The target is a DUF3558 domain-containing protein from Actinomycetes, possibly a single domain of it: MRNTVAMLGLAALAAGCSSTTAGTPTASSTPTTDPSAKTVPYGGAPKVENPLPDNALSGDPCQALTPQQITEQLGSAITGKPDSQPISSCSWTNPDTTASIGVSYYPASNDGLSNAYVNVKPQMKRWDVLPPIQGFPAVAYATQAGSTPNTCNVLVGVTDRLSFLVDVAPRTEKMGKVDSCAGAADVANDVITTLKQNAGG

The starting design is a helical minibinder of 76 residues: ELKEFIKEVEKLFKSGKRSKKEVEKIVMMHLVFFTEEELEEMLELVENDPNLSPEFKKFFRKLLLEMLRMAKELNQ

Backbone model:
């Protein structure tokens, strides 16, 4: 999976390059190590102070929430529906209410919260920097403005390069009447609890 | 690569495992991480790949154009 963030070379950052490109790129001899590959976080994203292990998101996202957590969140026992493409994810949908939860694991090549601060934030009408969830930085975002978006995403940085996303939609009769971002944050808290247990072994 | 991402989306679309609306949701959650330039490149790759089915091309073109529209609205 290619690092799409690198293509974002953020032409905007190139605008900060004052000098002509006529500098001597043929300066030949000394390779400049690519320091941008090493400099997370960027884009205003907060640092993950106490990261999970680098393999924390290598498992099955359907194991990110226990059956008890799912029952509490969705009102009944629901089996997760996994996907490995285009990235590792799992979804749960209550067939009676249509309420849904999704959990997606982003690869290290996505640069954790940094990519989101650069590429996702400008596209969102709602972008809330949350209080840390169990010490992990998180942001809630939605394409709808206002306090009751029909769906919401919470992205949690578990290392400076790894993140997971929780997306939620409330049951049909509550669409437009509840803050789905608060729901997504509640689910993200459950995911963090489960990830910590899995990492502790 | 963008080509590999497109192929992975096609596999999801053709699998029959999910409705088109479910696939659209999943794909859109990932498309927000791409730049406008990458979205334009993907659109070109999709249009020019003869091995992608016409039904998939119609589906993915719609999503890419929607993302490009949103990106342009926010960049004004």
């Amino acid at each position: 999976m290619r690092n799409t963030v690198a293509m974002l070379g953020l032409a905007a950052l190139a605008a900060g390059c004052s000098s002509t490109t006529a500098g001597t790129p043929t300066a030949s001899s000394t390779p400049t190590t690519d320091p941008s590959a090493k400099t997370v976080p960027y884009g205003g994203a907060p640092k993950v102070e106490n990261p999970l292990p680098d393999n924390a998101l290598s498992g099955d996202p359907c194991q990110a929430l226990t059956p008890q957590q799912i029952t509490e969140q969705l009102g009944s026992a629901i089996t997760g529906k996994p996907d490995s493409q285009p990235i590792s994810s799992c979804s749960w949908t209550n067939p009676d209410t249509t309420a849904s939860i999704g959990v997606s694991y982003y690869p290290a090549s996505n640069d954790g919260l940094s990519n989101a601060y650069v590429n996702v934030k400008p596209q969102m009408k709602r972008w809330d920097v949350l209080p840390p969830i169990q010490g992990f930085p998180a942001v809630a975002y939605a394409t709808q403005a206002g306090s009751t978006p029909n769906t919401c995403n919470v992205l949690v940085g578990v290392t400076d390069r790894l993140s997971f996303l929780v997306d939620v939609a409330p049951r049909t009769e509550k669409m437009g009447k509840v803050d789905s971002c608060a729901g997504a944050a509640d689910v993200a808290n459950d995911v963090i609890t489960t990830l910590k247990q899995n990492a502790g072994g | 690569e963008l080509k590999e991402f497109i192929k992975e989306v096609e596999k999801l679309f053709k699998s029959g495992k999910r409705s088109k609306k479910e696939v659209e949701k999943i794909v859109m959650m990932h498309l927000v991480f791409f730049t406008e330039e990458e979205l334009e490149e993907m659109l070109e790759l999709v249009e020019n790949d003869p091995n992608l089915s016409p039904e998939f091309k119609k589906f993915f073109r719609k999503l890419l154009l929607e993302m490009l529209r949103m990106a342009k609205e926010l960049n004004q």

The site on the target has three parts. On one side, a loop carrying Gln85, Pro86 and Ile87 follows the charged strand residues Lys81 and Asp83. Further strands present Tyr106, Leu155, Leu165 and Asp167. A helical stretch then mixes the amides of Asn115, Asn119 and Gln123 with nonpolar Val120 and Pro122, and leads into Met124.

Every structure and outcome described here comes from computational prediction, not from measurement. Each round edits the template, the best binder so far, and is judged against it. The first template is the starting design, which cannot be placed on the target with confidence.

## Round 1: H30L+F33M

The paired edits H30L+F33M, in the binder's second helix, are inferior by the score. They replace two rings with flexible nonpolar side chains, but neither design has a reliable pose from which to explain the loss.

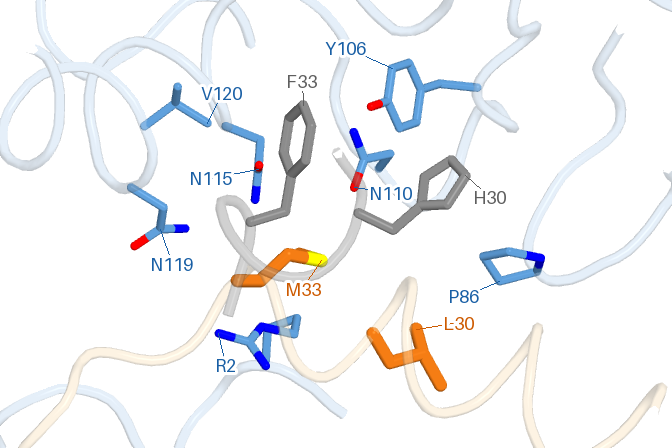
H30L+F33M near target Pro86, Tyr106, Asn115 and Val120, with old side chains in gray, new ones in orange and target residues in blue. Here and below, any dashes link polar atoms that lie close in one sampled model; the text goes by what most predictions agree on, which may be fewer bonds.

## Round 2: F34I

With F34I, in the loop after the binder's second helix, the modelled interaction gets weaker. An aromatic ring gives way to a smaller, branched side chain. Placement remains uncertain, so no particular contact can be blamed.

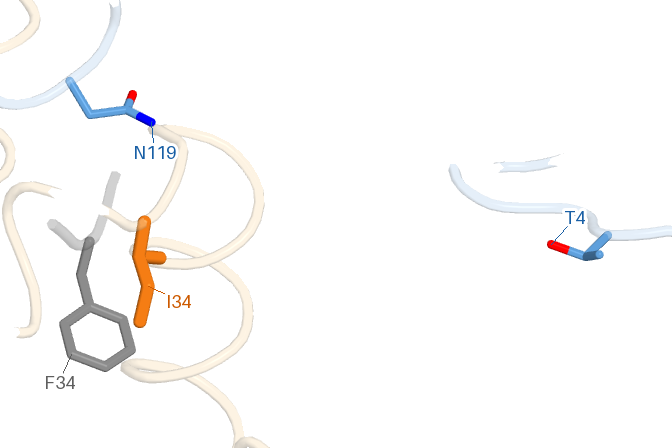
F34I with target Thr4 and Asn119.

## Round 3: F33T

F33T is inferior to the template by the score. Threonine offers less nonpolar surface than phenylalanine and suits a helix less well. Either property could matter, although there is no dependable complex in which to check.

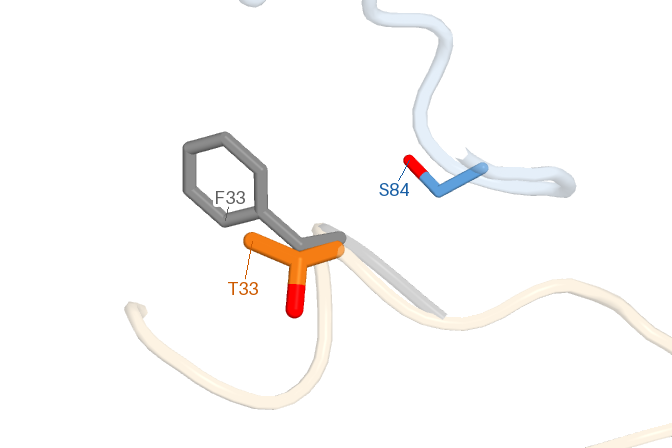
F33T in superposed binders, with target Ser84.

## Round 4: H30L+V32T

Combining H30L+V32T weakens the modelled interaction. The binder's second helix loses a polar ring at one position and gains a hydroxyl at another. With the pose still unresolved, the cause is unknown, and the starting design remains the template.

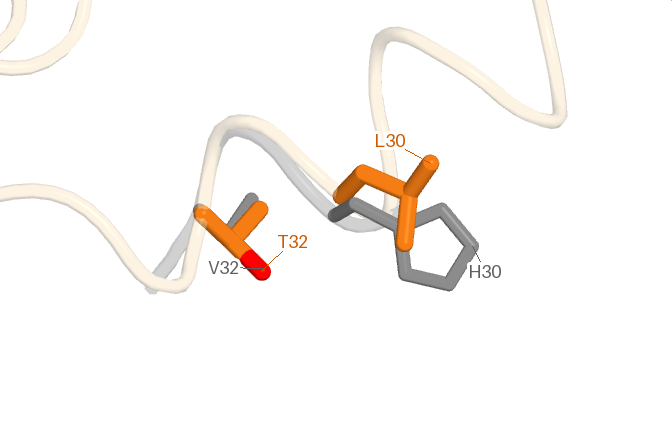
H30L+V32T in superposed binders, with no target residue near enough to draw.

## Round 5: T35S

T35S is far superior by the score and becomes the template. The edit removes one methyl group from the loop after the second helix, and the binder now takes a well-defined pose. Its His30 hydrogen-bonds to target Tyr106, while its Phe33 rests against target Tyr106, Asn115, Val120 and Leu155.

Binder Ser35 itself only grazes target Asn119, too little to explain so large a gain. Losing threonine's branch may instead let the loop adopt a shape that seats the neighbouring helix.

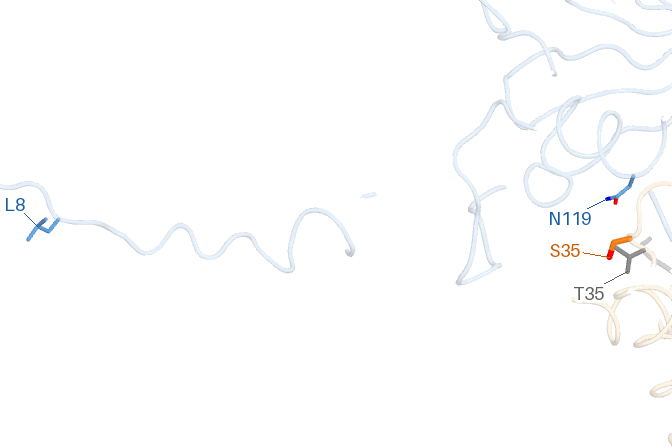
T35S with target Leu8 and Asn119.

## Round 6: H30E+F33M

The modelled interaction gets much weaker with H30E+F33M, and the pose becomes uncertain. In the template, binder His30 lies against target Pro86, Ile87 and Tyr106, and binder Phe33 covers a largely nonpolar patch. A carboxylate in such surroundings could be costly, as could the loss of the phenyl ring, but the two effects cannot be separated.

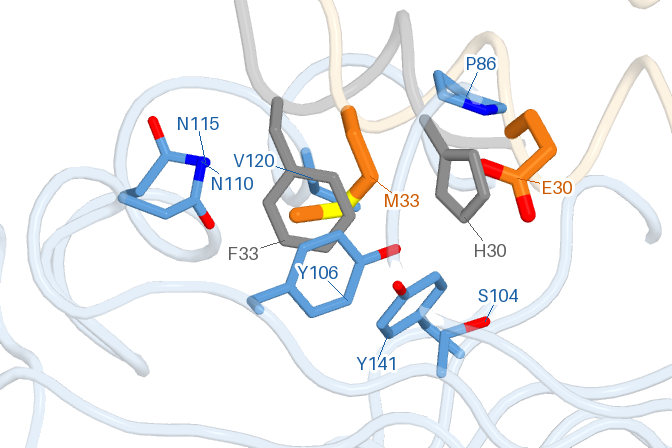
H30E+F33M with target Pro86, Tyr106, Asn115 and Val120.

## Round 7: M29Y

By the score, M29Y is far inferior. Binder Met29, in the second helix, lies against target Leu165 and Asp167, whereas the tyrosine variant cannot be placed reliably. Methionine can bend to follow the surface of a strand, and a broad, rigid ring probably cannot fit the same space.

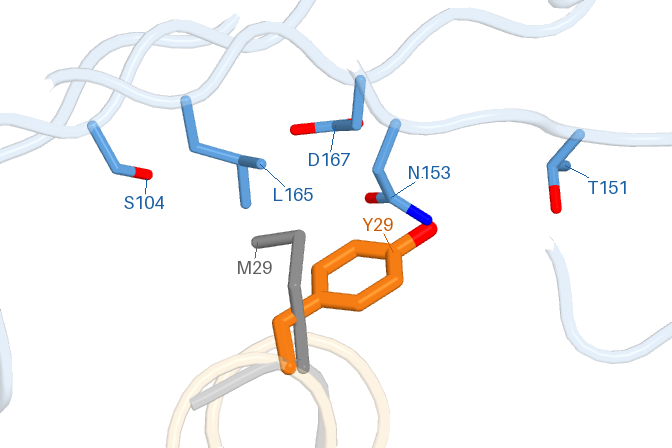
M29Y in superposed binders, with target Asn153, Leu165 and Asp167.

## Round 8: E8F

E8F, in the binder's first helix, gives a weaker modelled interaction. Phenylalanine meets target Gln85 and Pro86 as glutamate does, but the surrounding contacts change. Binder Val9 leaves target Pro86, and binder Lys11 and Leu12 leave target Gln85. The bulky ring may disturb how the helix sits on this loop, at a cost that new contacts from binder Phe5 to target Ile87 and binder Leu74 to target Pro122 do not repay.

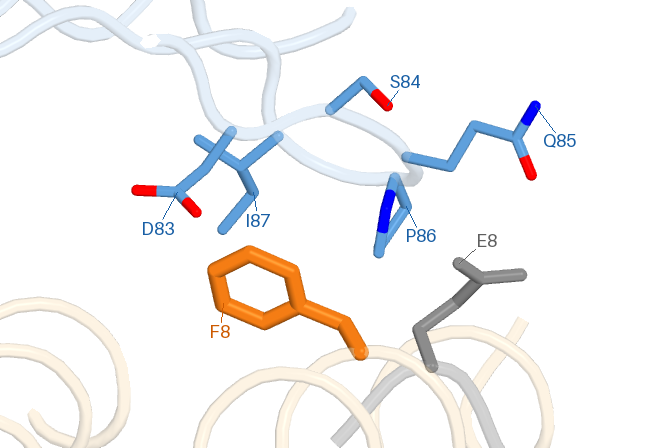
E8F with target Gln85, Pro86 and Ile87.

## Round 9: A71Q+L74A

With A71Q+L74A, in the binder's fourth helix, the modelled interaction gets stronger, and both edits enter the template. Binder Gln71 reaches target Gln123, where alanine makes no lasting contact. Position 74 meanwhile changes partner from target Gln123 to Pro122. The pair appears to cover this helical stretch more fully, though neither edit can be credited alone.

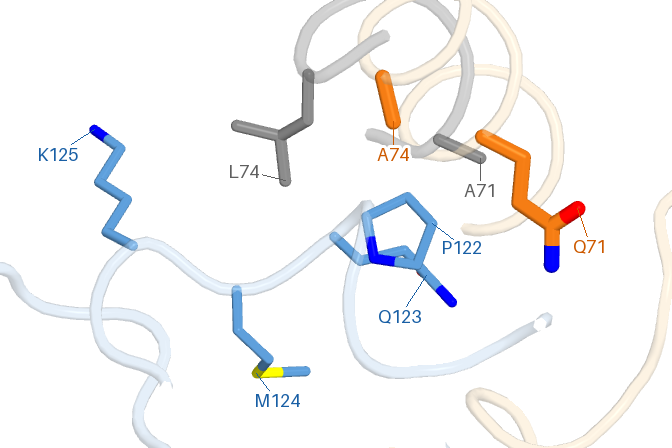
A71Q+L74A with target Pro122, Gln123 and Met124.

## Round 10: K17R+H30R

The K17R+H30R variant is inferior by the score. Binder Arg17, in a loop, keeps lysine's salt bridge to target Asp83 and its hydrogen bonds with target Lys81 and Pro82. Binder Arg30 touches target Ile87 and Tyr106, but lacks histidine's hydrogen bond to the tyrosine and its contact with Pro86. The pose shifts, adding a salt bridge from binder Lys25 to target Asp167. The losses at position 30 plausibly outweigh such gains, though the pairing leaves this open.

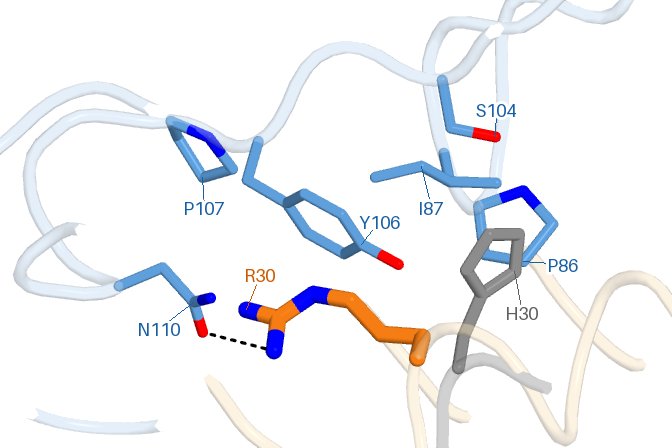
H30R with target Pro86, Ile87 and Tyr106.

## Round 11: L45E

L45E leaves the modelled interaction essentially unchanged and is not carried forward. Neither leucine nor glutamate at this position in the binder's third helix makes steady contact with the target, which probably explains why the added charge is tolerated.

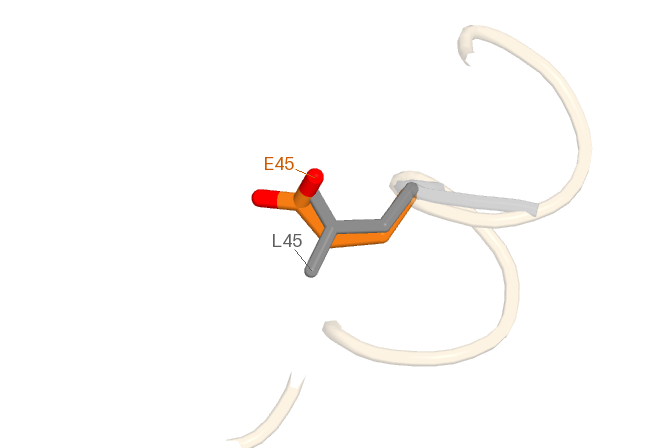
L45E, with no target residue near enough to draw.

## Round 12: V32I+F33M

V32I+F33M proves far inferior by the score. Binder Ile32 still meets target Val120, Gln123 and Met124, but the backbone hydrogen bond from this position to Gln123 is gone. Binder Met33 retains all of phenylalanine's partners. The longer isoleucine may displace the backbone, or methionine may fill the patch less snugly than a flat ring: the same neighbours do not guarantee the same fit.

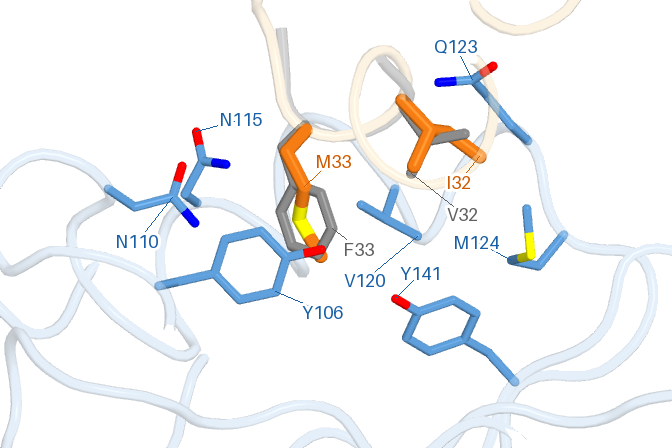
V32I+F33M with target Tyr106, Val120, Gln123 and Met124.

## Round 13: R18L+F33M

A weaker modelled interaction follows from R18L+F33M. Binder Arg18, in a loop, forms a salt bridge with target Asp83 and a hydrogen bond with target Ser91, despite the like charge of nearby Lys81. Leucine can form neither and simply rests on target Lys81 and Pro82. Binder Met33 loses the backbone hydrogen bond to target Asn119, and as the pose shifts, the first helix gives up contacts with target Gln85 and Pro86. Either edit could be responsible.

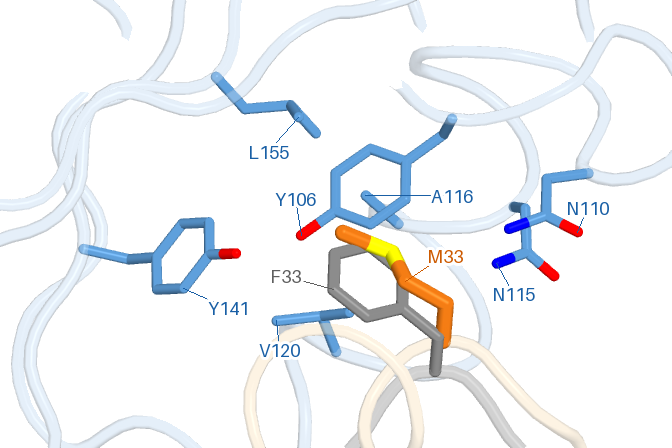
F33M with target Tyr106, Asn115, Val120 and Leu155.

## Round 14: H30L

H30L on its own makes the modelled interaction much weaker. Leucine lies against target Pro86, Ile87 and Tyr106, yet cannot reproduce histidine's hydrogen bond to Tyr106. Binder Met29 also leaves target Leu165, and binder Leu12 leaves target Gln85. The salt bridge from binder Lys25 to target Asp167 appears again without rescuing the design. Position 30 therefore seems to need a precisely placed polar group as well as packing.

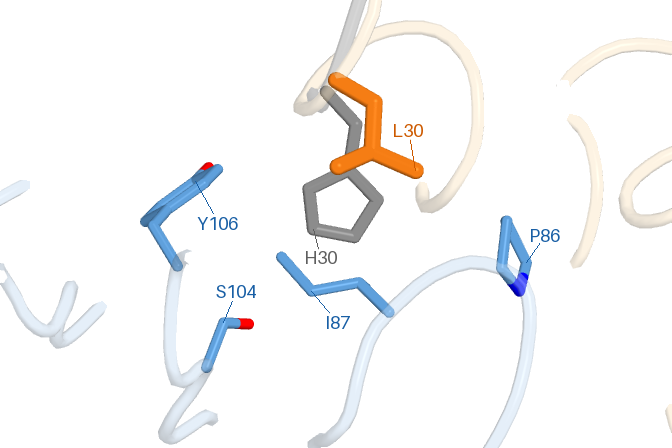
H30L with target Pro86, Ile87, Ser104 and Tyr106.

## Round 15: A74I

A74I is about level with the template by the score, so alanine stays. Isoleucine keeps the contact with target Pro122 and adds one with Gln123. The extra surface brings no clear benefit, suggesting that this position accepts a range of sizes.

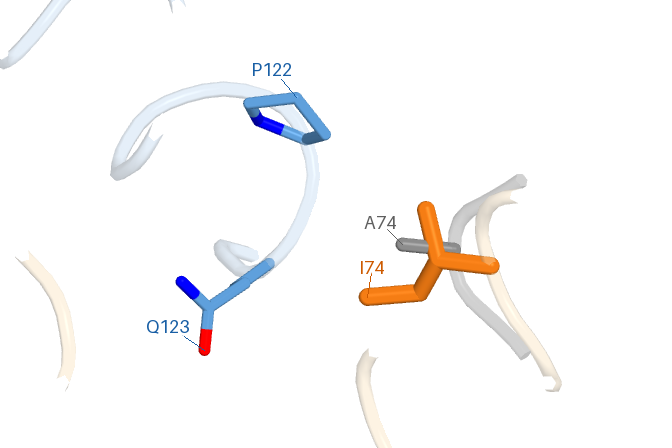
A74I with target Pro122 and Gln123.

## Round 16: E8G

E8G is superior by the score and is carried forward. Glycine only brushes target Gln85 and Pro86, against which glutamate packs, and binder Leu12 loses its contact with Gln85. The contacts alone do not explain the gain. Taken with the result for phenylalanine, it suggests that the first helix sits more comfortably with little bulk at position 8.

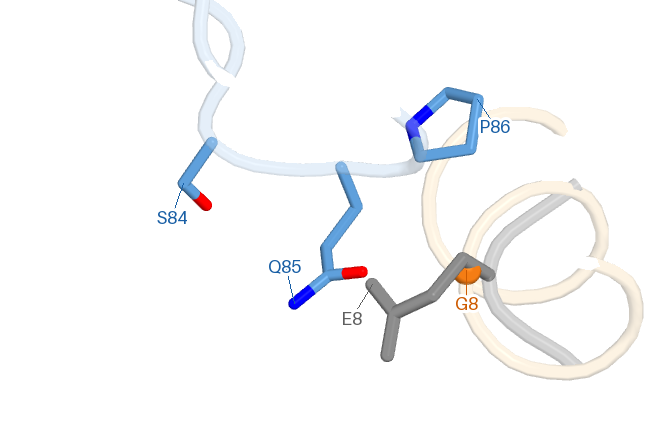
E8G with target Ser84, Gln85 and Pro86.

## Round 17: V9E+F33Y

Under V9E+F33Y the modelled interaction gets much weaker, and no reliable pose remains. In the template, binder Val9 touches target Pro86, and binder Phe33 sits among target Tyr106, Val120 and Leu155. Each edit brings a polar group to a largely nonpolar contact, so either may strip that group of water without offering it a partner.

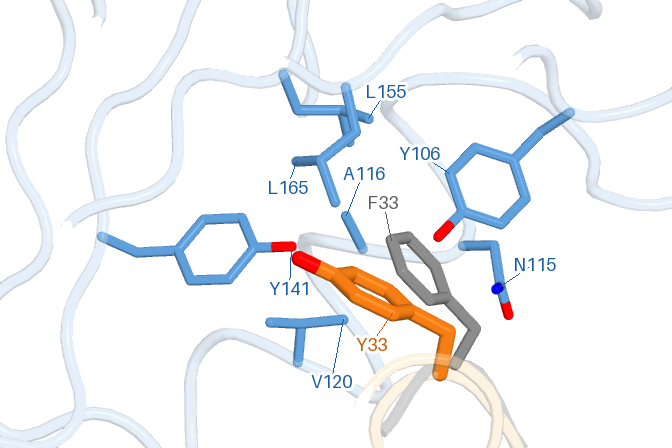
F33Y in superposed binders, with target Tyr106, Asn115, Val120 and Leu155.

## What the target wants

The best design of the series is the template from round 16. It carries E8G+T35S+A71Q+L74A, is far superior to the starting design by the score, and has a confidently predicted interface.

Its sequence is: ELKEFIKGVEKLFKSGKRSKKEVEKIVMMHLVFFSEEELEEMLELVENDPNLSPEFKKFFRKLLLEMLRMQKEANQ

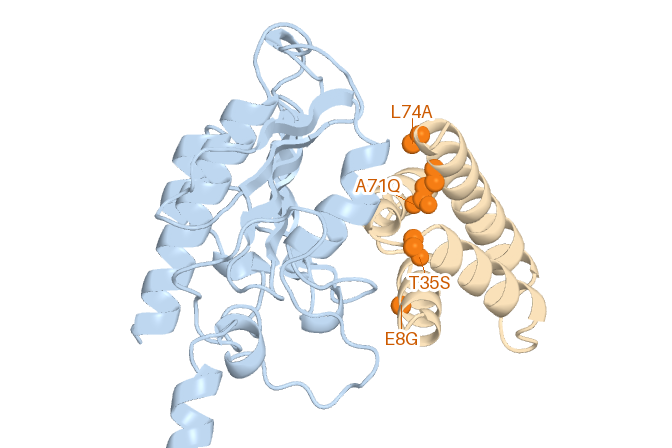
The whole complex, with the target in pale blue, the binder in pale orange and the side chains that differ from the start as orange spheres.

The predictions favor an interface centred on the binder's second helix. Flexible Met29 lies on target Leu165 and Asp167, and His30 touches target Ile87 while hydrogen-bonding to Tyr106. Compact Val32 meets target Val120 and Met124, and aromatic Phe33 covers target Tyr106, Val120 and Leu155. The backbone at these last two positions also bonds to target Asn115, Asn119 and Gln123. The evidence is most direct for positions 29 and 30, since 32 and 33 are mostly varied alongside other edits.

Around this core, the models favor nonpolar Phe5 and Val9 against the target's Pro86 loop, and basic Lys17 and Arg18 beside target Lys81 and Asp83. They prefer glycine at binder position 8, serine over threonine at 35, and Gln71 with alanine or isoleucine at 74, facing target Pro122 and Gln123.

They disfavor aromatic bulk at binder positions 8 and 29, and replacements for His30 that lose its hydrogen bond. Less certainly, they argue against a charge at position 9, leucine at 18, and departures from Val32 and Phe33, even those that look conservative.